The target is a DUF4926 domain-containing protein from Undibacterium.

Target sequence: MSAPQTAVDCKNQPVVVGDIVRVVNLDKRFIKSFPADERILIESMIGQFFKVIDMDEEGAPCVVREWHDEHGIMQTHVIALDAEDMEKI

Starting nanobody (VHH), numbered sequentially along the chain: EVQLVESGGGLVQPGGSLRLSCAASGFTLNISNRIGWVRRAPGKGEELVAYIILYNDNTWYADSVKGRFTISADISKNTAYLQMNSLRVEDTAVYYCARQGVYSTRGPPLEYWGQGTLVTVSS

Predicted starting complex, target first:
């Protein structure tokens, strides 16, 4: 098990649960790993602010992307961010 | 050793109920995880039955089970559950529990699967 709960943002600032981060980057291959109909939603995270809700098994900060699909059903992705993807505010 | 262990399967008459459990061992469920149940009937492919997103307890059910099955989880007990009511013969299958981690820029989510538990619905 890796050492959880020790993460940094793109400016090497510590990031913990409860912090607000701005998504500043997302890898194109990461975006393509989502279903095609969700990729625009994932891309739209760039420039937006998200609360860190948890750390994953590898100690990476996790944020939530929620939306209602075309049928009105709540959909949710929990997404782990790397240091270069985010800037703590 | 990382494991998901299903239990609670068995033989039940149509209209009966069973409660399946899925206990995680060797790792901890956390709020960033998604837990699901998949079933495979003899000679048939896999069907996603239900899942729960532990962050907010949002659930999804296949149309074939809506209103009859309820998925839940108790992170403090490291366990997820599938309450199956009003069982029908067509619900007969091996039921597998699966845990999906998170999407990340480092790669696809880590998935862990159980070995399955048999549910037989027969008079």
């Amino acid at each position: 098990m890796s050492a959880p709960q020790t993460a940094v943002d793109c400016k090497n600032q510590p990031v913990v649960v409860g912090d607000i981060v701005r998504v500043v980057n997302l890898d194109k291959r990461f975006i393509k790993s989502f279903p095609a109909d969700e990729r625009i939603l994932i891309e739209s995270m760039i420039g937006q602010f998200f609360k860190v809700i948890d750390m994953d098994e590898e100690g990476a900060p996790c944020v939530v992307r929620e939306w209602h699909d075309e049928h009105g059903i709540m959909q949710t992705h929990v997404i782990a961010l790397d240091a270069e993807d985010m800037e703590k505010i | 050793e990382v494991q998901l262990v299903e239990s609670g399967g068995g033989l039940v008459q149509p209209g009966g109920s069973l409660r399946l459990s899925c206990a995680a061992s060797g790792f901890t469920l956390n709020i960033s995880n998604r837990i699901g149940w998949v079933r495979r009937a003899p000679g048939k492919g896999e069907e996603l039955v239900a899942y729960i997103i532990l962050y907010n307890d949002n659930t999804w059910y296949a149309d074939s089970v809506k209103g009859r099955f309820t998925i839940s989880a108790d992170i403090s007990k490291n366990t997820a559950y599938l309450q199956m009511n009003s069982l029908r013969v067509e619900d007969t299958a091996v039921y597998y529990c699966a845990r999906q981690g998170v999407y990340s820029t480092r790669g696809p989510p880590l998935e862990y699967w159980g070995q399955g538990t048999l549910v037989t619905v027969s008079s």

All structures and binding outcomes here are computed predictions, and none has been checked by experiment.

The first design combines Val102Asp and Arg106Lys in the binder's CDR3, and predicted binding is weaker. In the starting design, Val102 rests against target Cys62, Val78 and Ala80, while Arg106 forms salt bridges with target Asp56, Glu58 and Asp82. The variant cannot be placed reliably on the target. A carboxylate on a nonpolar patch is a plausible cost, as is losing arginine's broad charged group, but the two cannot be separated. The starting design is retained.

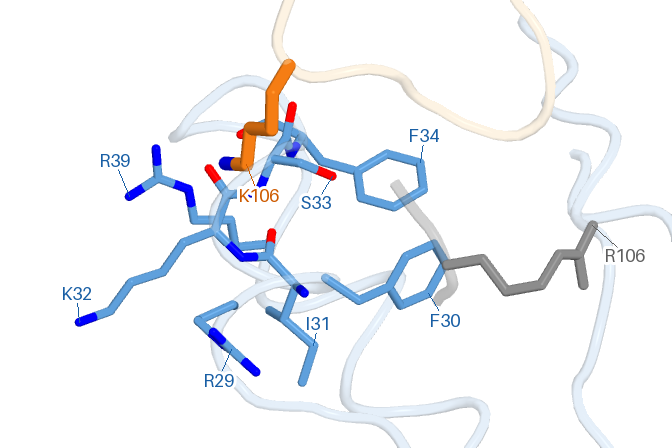
Arg106Lys, overlaid on the earlier design's pose near target Arg29 to Phe34 and Arg39, with the old side chain gray, the new one orange and target residues blue. Throughout, dashed lines are the polar contacts of just the one model drawn; some don't hold up in repeat predictions, and the text doesn't count them.

With Asn30Ser in CDR1, the modelled interaction gets much stronger. The asparagine only grazes target Asp54 and Met55, whereas serine hydrogen bonds to Asp54, probably because its short side chain fits better beside the carboxylate. Binder Val102 also gains contact with target Asp56, and binder Tyr112 a hydrogen bond to target Glu57. This becomes the best design so far, and Ser30 is carried forward.

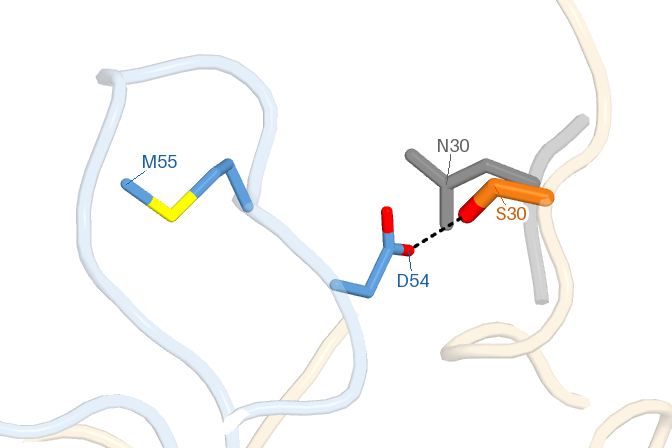
Asn30Ser with target Asp54 and Met55.

Tyr112Asp, in CDR3, is predicted to be harmful and is not kept. Tyrosine's hydrogen bond to target Glu57 disappears, and aspartate finds no lasting partner, although binder Asn58 gains a hydrogen bond to the backbone of target Met74. Placing a negative charge near Glu57 may be the main penalty.

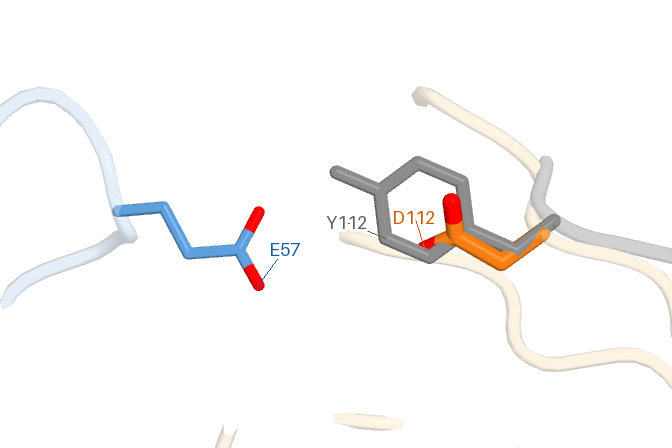
Tyr112Asp beside target Glu57.

Thr105Asn in CDR3 leaves predicted affinity about the same. Both side chains lie against target Phe30 and hydrogen bond to target Asp82, so one compact polar residue seems able to replace the other. Binder Tyr112 loses its bond to target Glu57, suggesting that this bond matters little by itself. The best design so far keeps threonine.

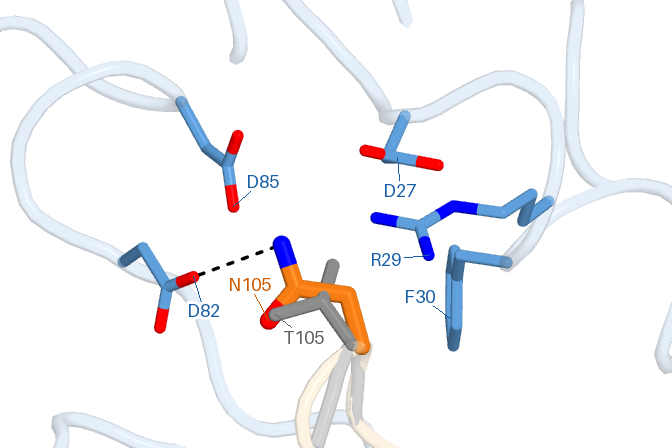
Thr105Asn among target Asp27, Arg29, Phe30, Asp82 and Asp85.

In the same loop, Tyr103Ile is predicted to be harmless but no improvement, so tyrosine stays. Isoleucine gives up the ring's contacts with target Phe34 and His77, while preserving contact with Phe30 and the backbone-to-backbone hydrogen bonds with Val78 and Ala80. Those bonds need no aromatic ring, which may explain the tolerance. New contacts nearby, including binder Val102 with target Ile79 and binder Thr105 with target Asp85, may also compensate.

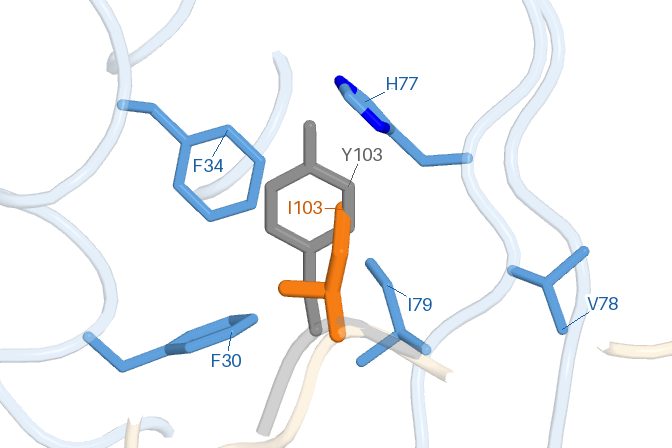
Tyr103Ile with target Phe30, Phe34, His77, Val78 and Ile79.

Predicted affinity decreases with the CDR3 mutation Arg99Tyr, which is dropped. A salt bridge to target Glu57 becomes a hydrogen bond from a neutral side chain, and binder Val102 and Tyr112 lose their respective contacts with target Asp56 and Glu57. This acidic stretch appears to prefer a positive partner.

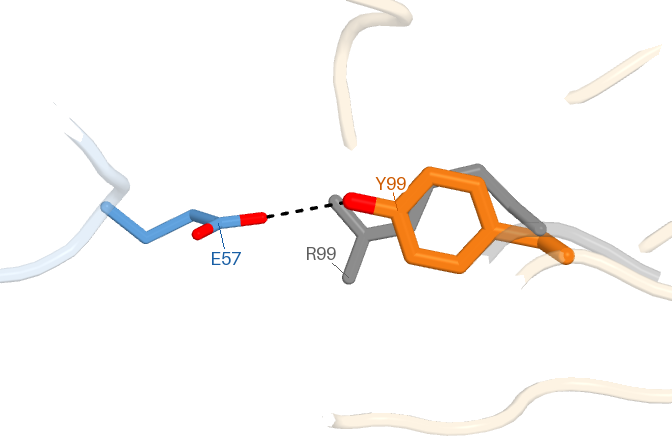
Arg99Tyr next to target Glu57.

The design carrying Ser104Met in CDR3 is expected to be a much weaker binder. Serine makes only glancing contact with target Phe30 and Ala80, yet with methionine there is no dependable model of the complex. The likely reason is a gap too narrow for a long side chain. Serine is retained.

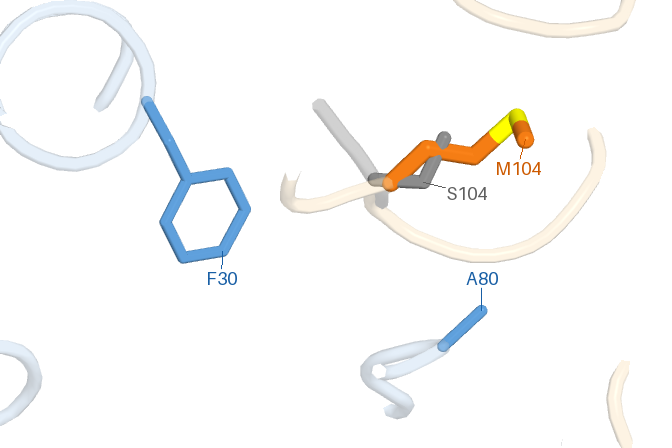
Ser104Met with target Phe30 and Ala80.

Arg34Ile in CDR1 makes predicted binding far weaker and is set aside. Arginine donates a hydrogen bond to the backbone of target Thr76, which isoleucine's side chain cannot do, and the variant has no clear binding position. That bond alone hardly explains so large an effect; arginine's length or charge may also matter.

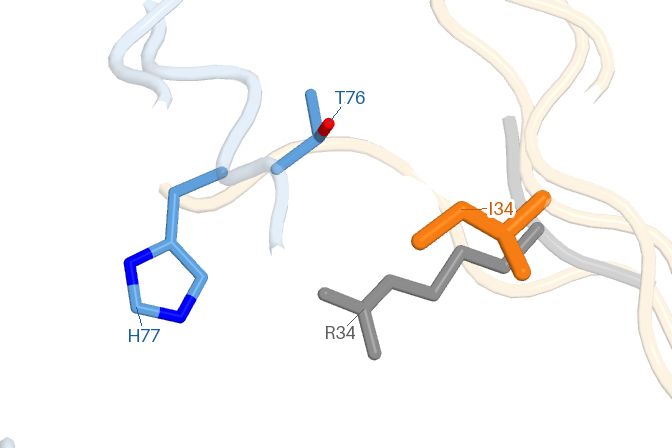
Arg34Ile near target Thr76 and His77.

When Tyr55Phe in CDR2 is paired with Ser104Leu, the modelled interaction gets much weaker, and neither is kept. Binder Tyr55 normally lies on target Ile53 and Val64, but this variant yields no trustworthy contacts to compare. Phenylalanine preserves the ring, while leucine adds bulk where methionine fared badly. Suspicion therefore falls on Ser104Leu, although this design does not isolate it.

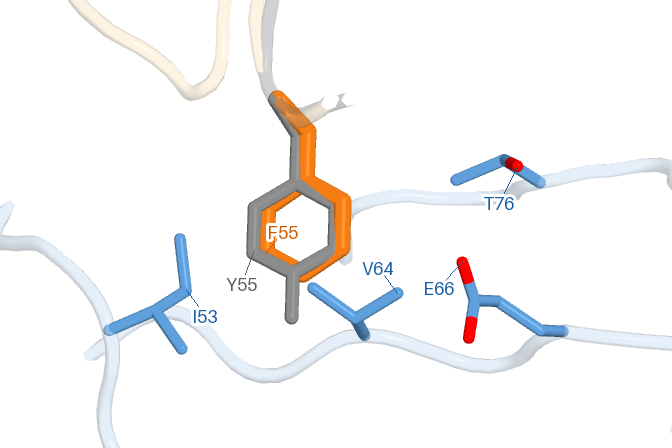
Tyr55Phe, overlaid on the earlier design's pose, with target Ile53, Val64, Glu66 and Thr76.

Arg34Asn is predicted to be very harmful, so arginine stays. In place of a complex with arginine reaching the backbone of target Thr76, the prediction offers no reliable arrangement. Asparagine can donate hydrogen bonds but is short and neutral, so polarity alone seems insufficient here.

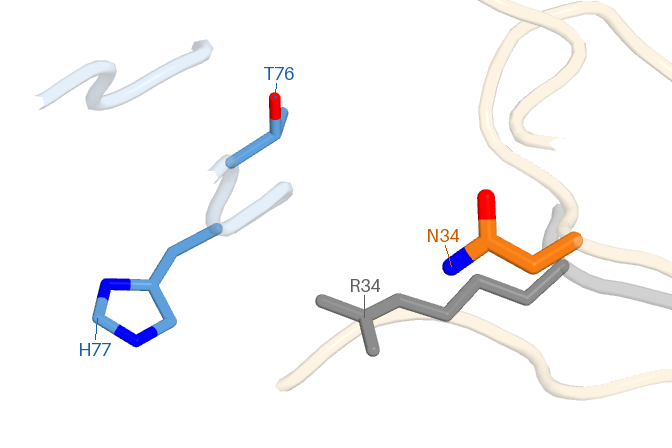
Arg34Asn near target Thr76 and His77.

With Thr105Gly, predicted affinity decreases and the best design so far stands. Glycine loses threonine's hydrogen bond to target Asp82 and most of its contact with target Phe30, and binder Tyr103 slips off target His77. Since asparagine is tolerated, the position appears to need a side chain that can both pack and hydrogen bond. Glycine may also loosen the loop.

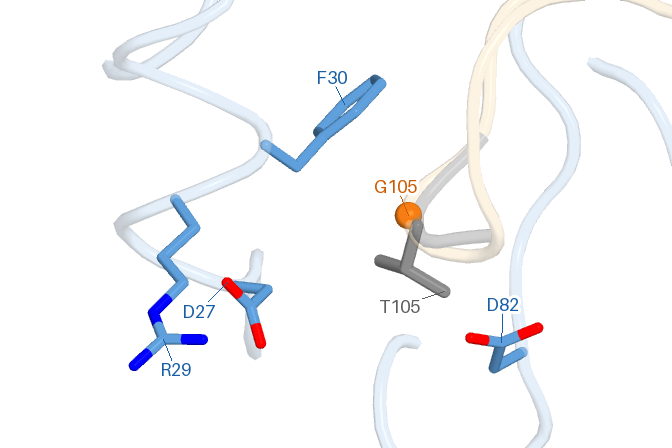
Thr105Gly with target Asp27, Arg29, Phe30 and Asp82.

Combining Ile31Asn in CDR1 with Thr105Lys gives far weaker predicted binding, and both are discarded. Before the change, binder Ile31 sits against target Ile53 and Asp54, and Thr105 engages target Phe30 and Asp82; afterwards, the binder's placement is uncertain. Lost nonpolar packing, a poor fit for the long lysine, or both could be responsible.

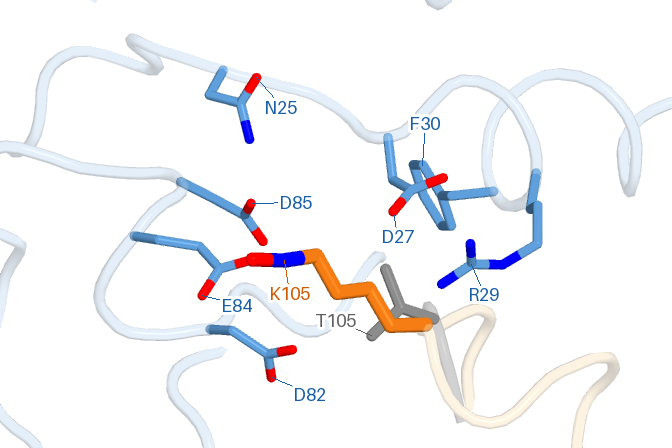
Thr105Lys amid target residues including Asp27, Arg29, Phe30, Asp82 and Asp85.

The adjacent CDR1 mutations Ile31Leu and Ser32Ile are together predicted to be very harmful and are not carried forward. Leucine loses the hold that binder Ile31 has on target Ile53 and Asp54. At position 32, isoleucine trades serine's hydrogen bond to Asp54 for broad contact with target Ile53, Asp54, Asp56, Cys62 and Val78. The extra packing may come at the price of displacing its neighbor and covering carboxylates without giving them a polar partner.

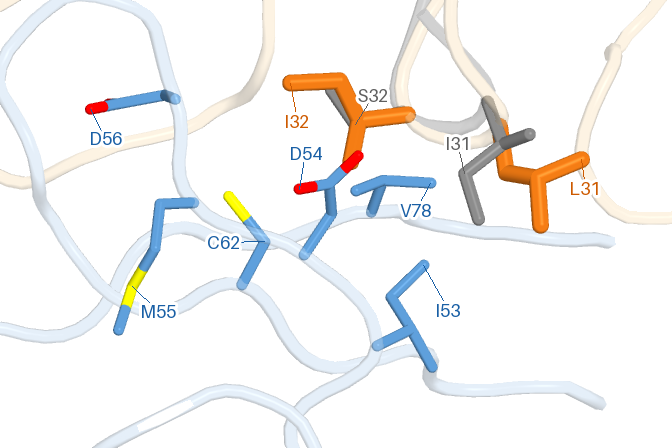
Ser32Ile and Ile31Leu with target Ile53 to Asp56, Cys62 and Val78.

On its own, Ile31Leu makes the modelled interaction weaker, though less severely than the pair. Packing against target Ile53 and Asp54 gives way to a hydrogen bond from leucine's backbone to Asp54, and binder Arg34 and Tyr103 lose their respective contacts with target Thr76 and His77. Isoleucine stays, its branching apparently better suited to this surface. The comparison also suggests that Ser32Ile adds its own harm alongside leucine.

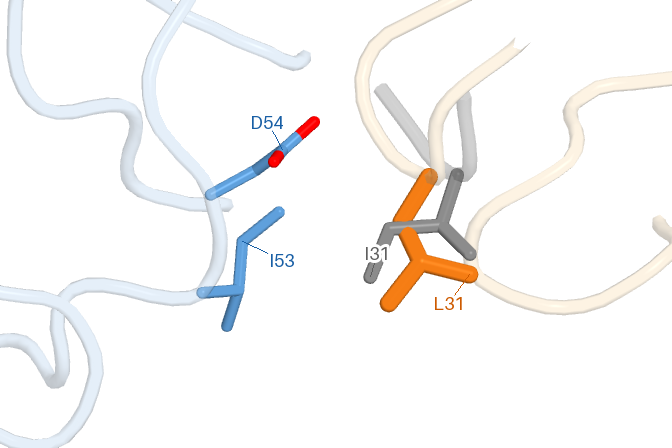
Ile31Leu beside target Ile53 and Asp54.

The Tyr103Asp design is expected to be a weaker binder and is not adopted. Aspartate still touches target Phe30 and Phe34 and keeps the backbone bond with Ala80, but the His77 contact and the backbone bond with Val78 are gone. Given that isoleucine is tolerated, the probable problem is a negative charge against aromatic rings.

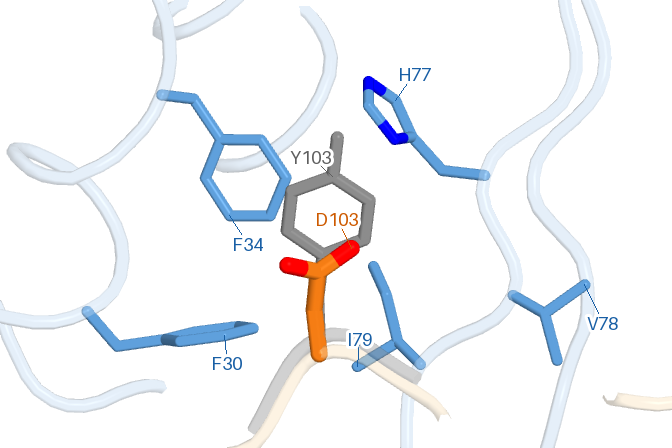
Tyr103Asp with target Phe30, Phe34, His77, Val78 and Ile79.

Predicted affinity decreases sharply with Ser104Leu alone, so serine remains. As with methionine, replacing the small residue that brushes target Phe30 and Ala80 leaves no credible bound arrangement, again pointing to crowding. This mutation is enough to account for the earlier result with Tyr55Phe, whose own effect remains unknown.

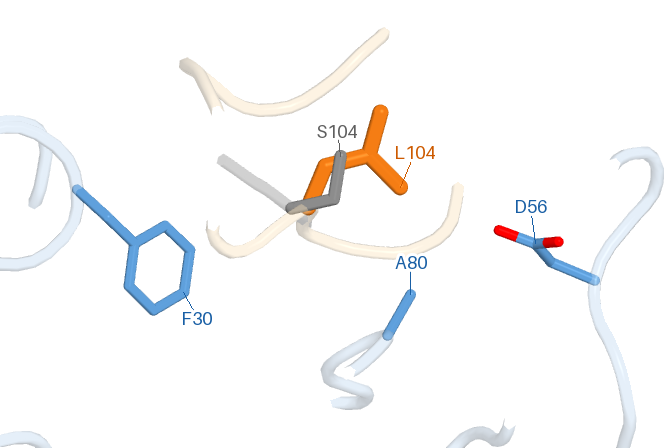
Ser104Leu with target Phe30, Asp56 and Ala80.

Phe27Met in CDR1 weakens predicted binding and is left out. Phenylalanine only skims target Glu57, and methionine makes no consistent contact, so direct interactions explain little. Binder Val102 and Tyr112 also lose their respective contacts with target Asp56 and Glu57, hinting that the ring helps support the binder's loops.

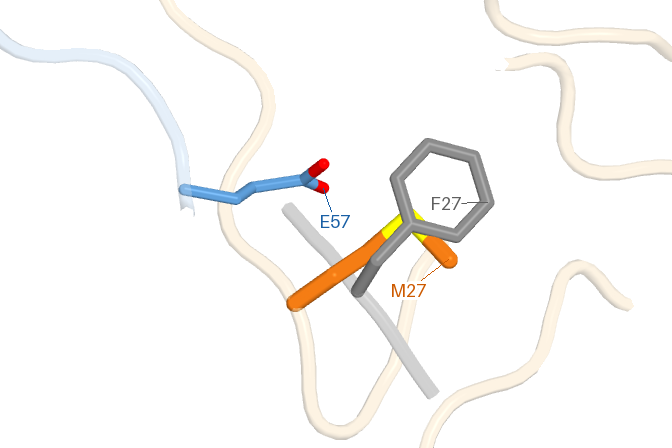
Phe27Met near target Glu57.

With Ser32Asn and Tyr103Pro together, predicted binding is stronger, and this becomes the best design so far. Asparagine preserves serine's hydrogen bond and packing with target Asp54, adding contact with Cys62 and a hydrogen bond to the Met55 backbone. Proline keeps the backbone bond with target Ala80 but, lacking an amide hydrogen, loses the one with Val78. Tyrosine's contacts with target Phe30, Phe34 and His77 go too.

Elsewhere, binder Asn58, Val102 and Ser104 gain contacts with target Met74, Ile79 and Ala80, respectively, while the losses include binder Arg34's bond to target Thr76. Better polar pairing in CDR1 or a stiffer CDR3 could explain the gain, but neither mutation can be credited alone. Both are carried forward.

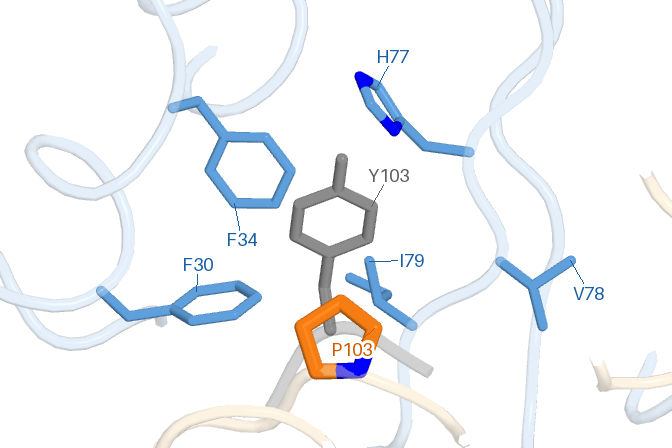
Tyr103Pro with target Phe30, Phe34, His77, Val78 and Ile79.

Adding Val102Pro increases predicted affinity, and the mutation is kept. Like valine, proline lies against target Val78, Ile79 and Ala80, but it exchanges Cys62 for Asp56, and binder Pro103 now reaches target Phe34. Consecutive prolines may hold the loop in a fitting shape while keeping its surface nonpolar.

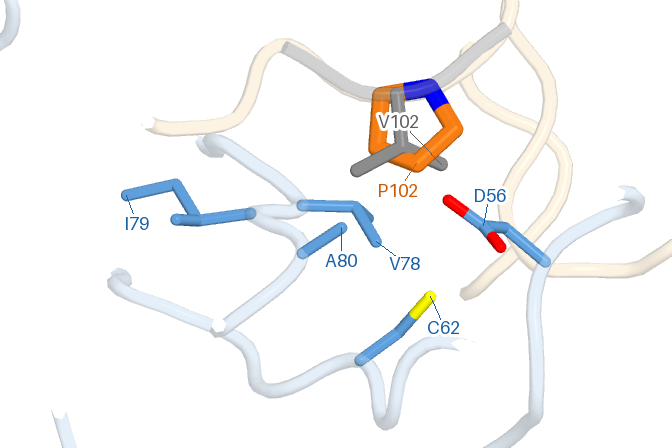
Val102Pro with target Asp56, Cys62, Val78, Ile79 and Ala80.

The best design overall carries Asn30Ser, Ser32Asn, Val102Pro and Tyr103Pro. Its interface is modelled with confidence, and it is expected to be a much stronger binder than the start.

Final sequence: EVQLVESGGGLVQPGGSLRLSCAASGFTLSINNRIGWVRRAPGKGEELVAYIILYNDNTWYADSVKGRFTISADISKNTAYLQMNSLRVEDTAVYYCARQGPPSTRGPPLEYWGQGTLVTVSS

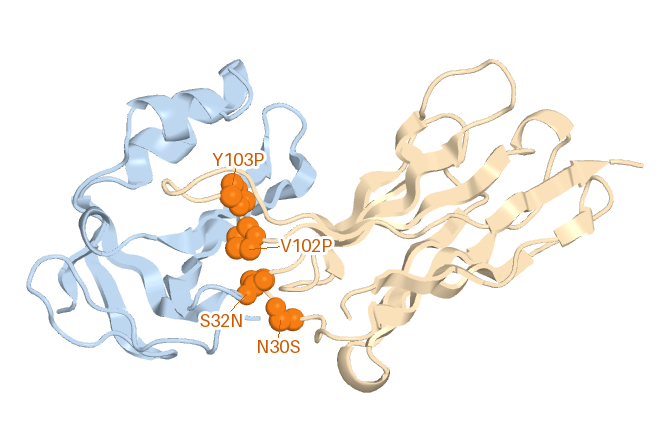
The whole final complex, with the target pale blue, the binder pale orange and side chains that differ from the start as orange spheres.

The predictions favor a binder that meets this target's acidic residues with hydrogen bond donors and positive charges, and its nonpolar patches with closely fitting side chains. In CDR1, that means Ser30 and a compact polar residue at 32 facing target Asp54, with Ile31 on target Ile53. Arg34 is worth keeping because both replacements fare very poorly, although its hydrogen bond is absent from the final model. In CDR2, Tyr55 covers target Ile53 and Val64, and Asn56 bonds to target Glu66 and Thr76, but neither position is tested alone.

In CDR3, the predictions favor Arg99 opposite target Glu57 and, less certainly, Arg106 opposite target Asp56 and Glu58. Positions 102 and 103 suit uncharged residues that pack along target Val78 to Ala80 and preserve the backbone bond to Ala80, with two prolines the best combination seen. Position 104 should stay small, and 105 suits threonine or asparagine. The changes to avoid are bulk at 104, aspartate at 103 or 112 and possibly 102, glycine at 105, and the seemingly mild swaps to leucine at 31 or methionine at 27.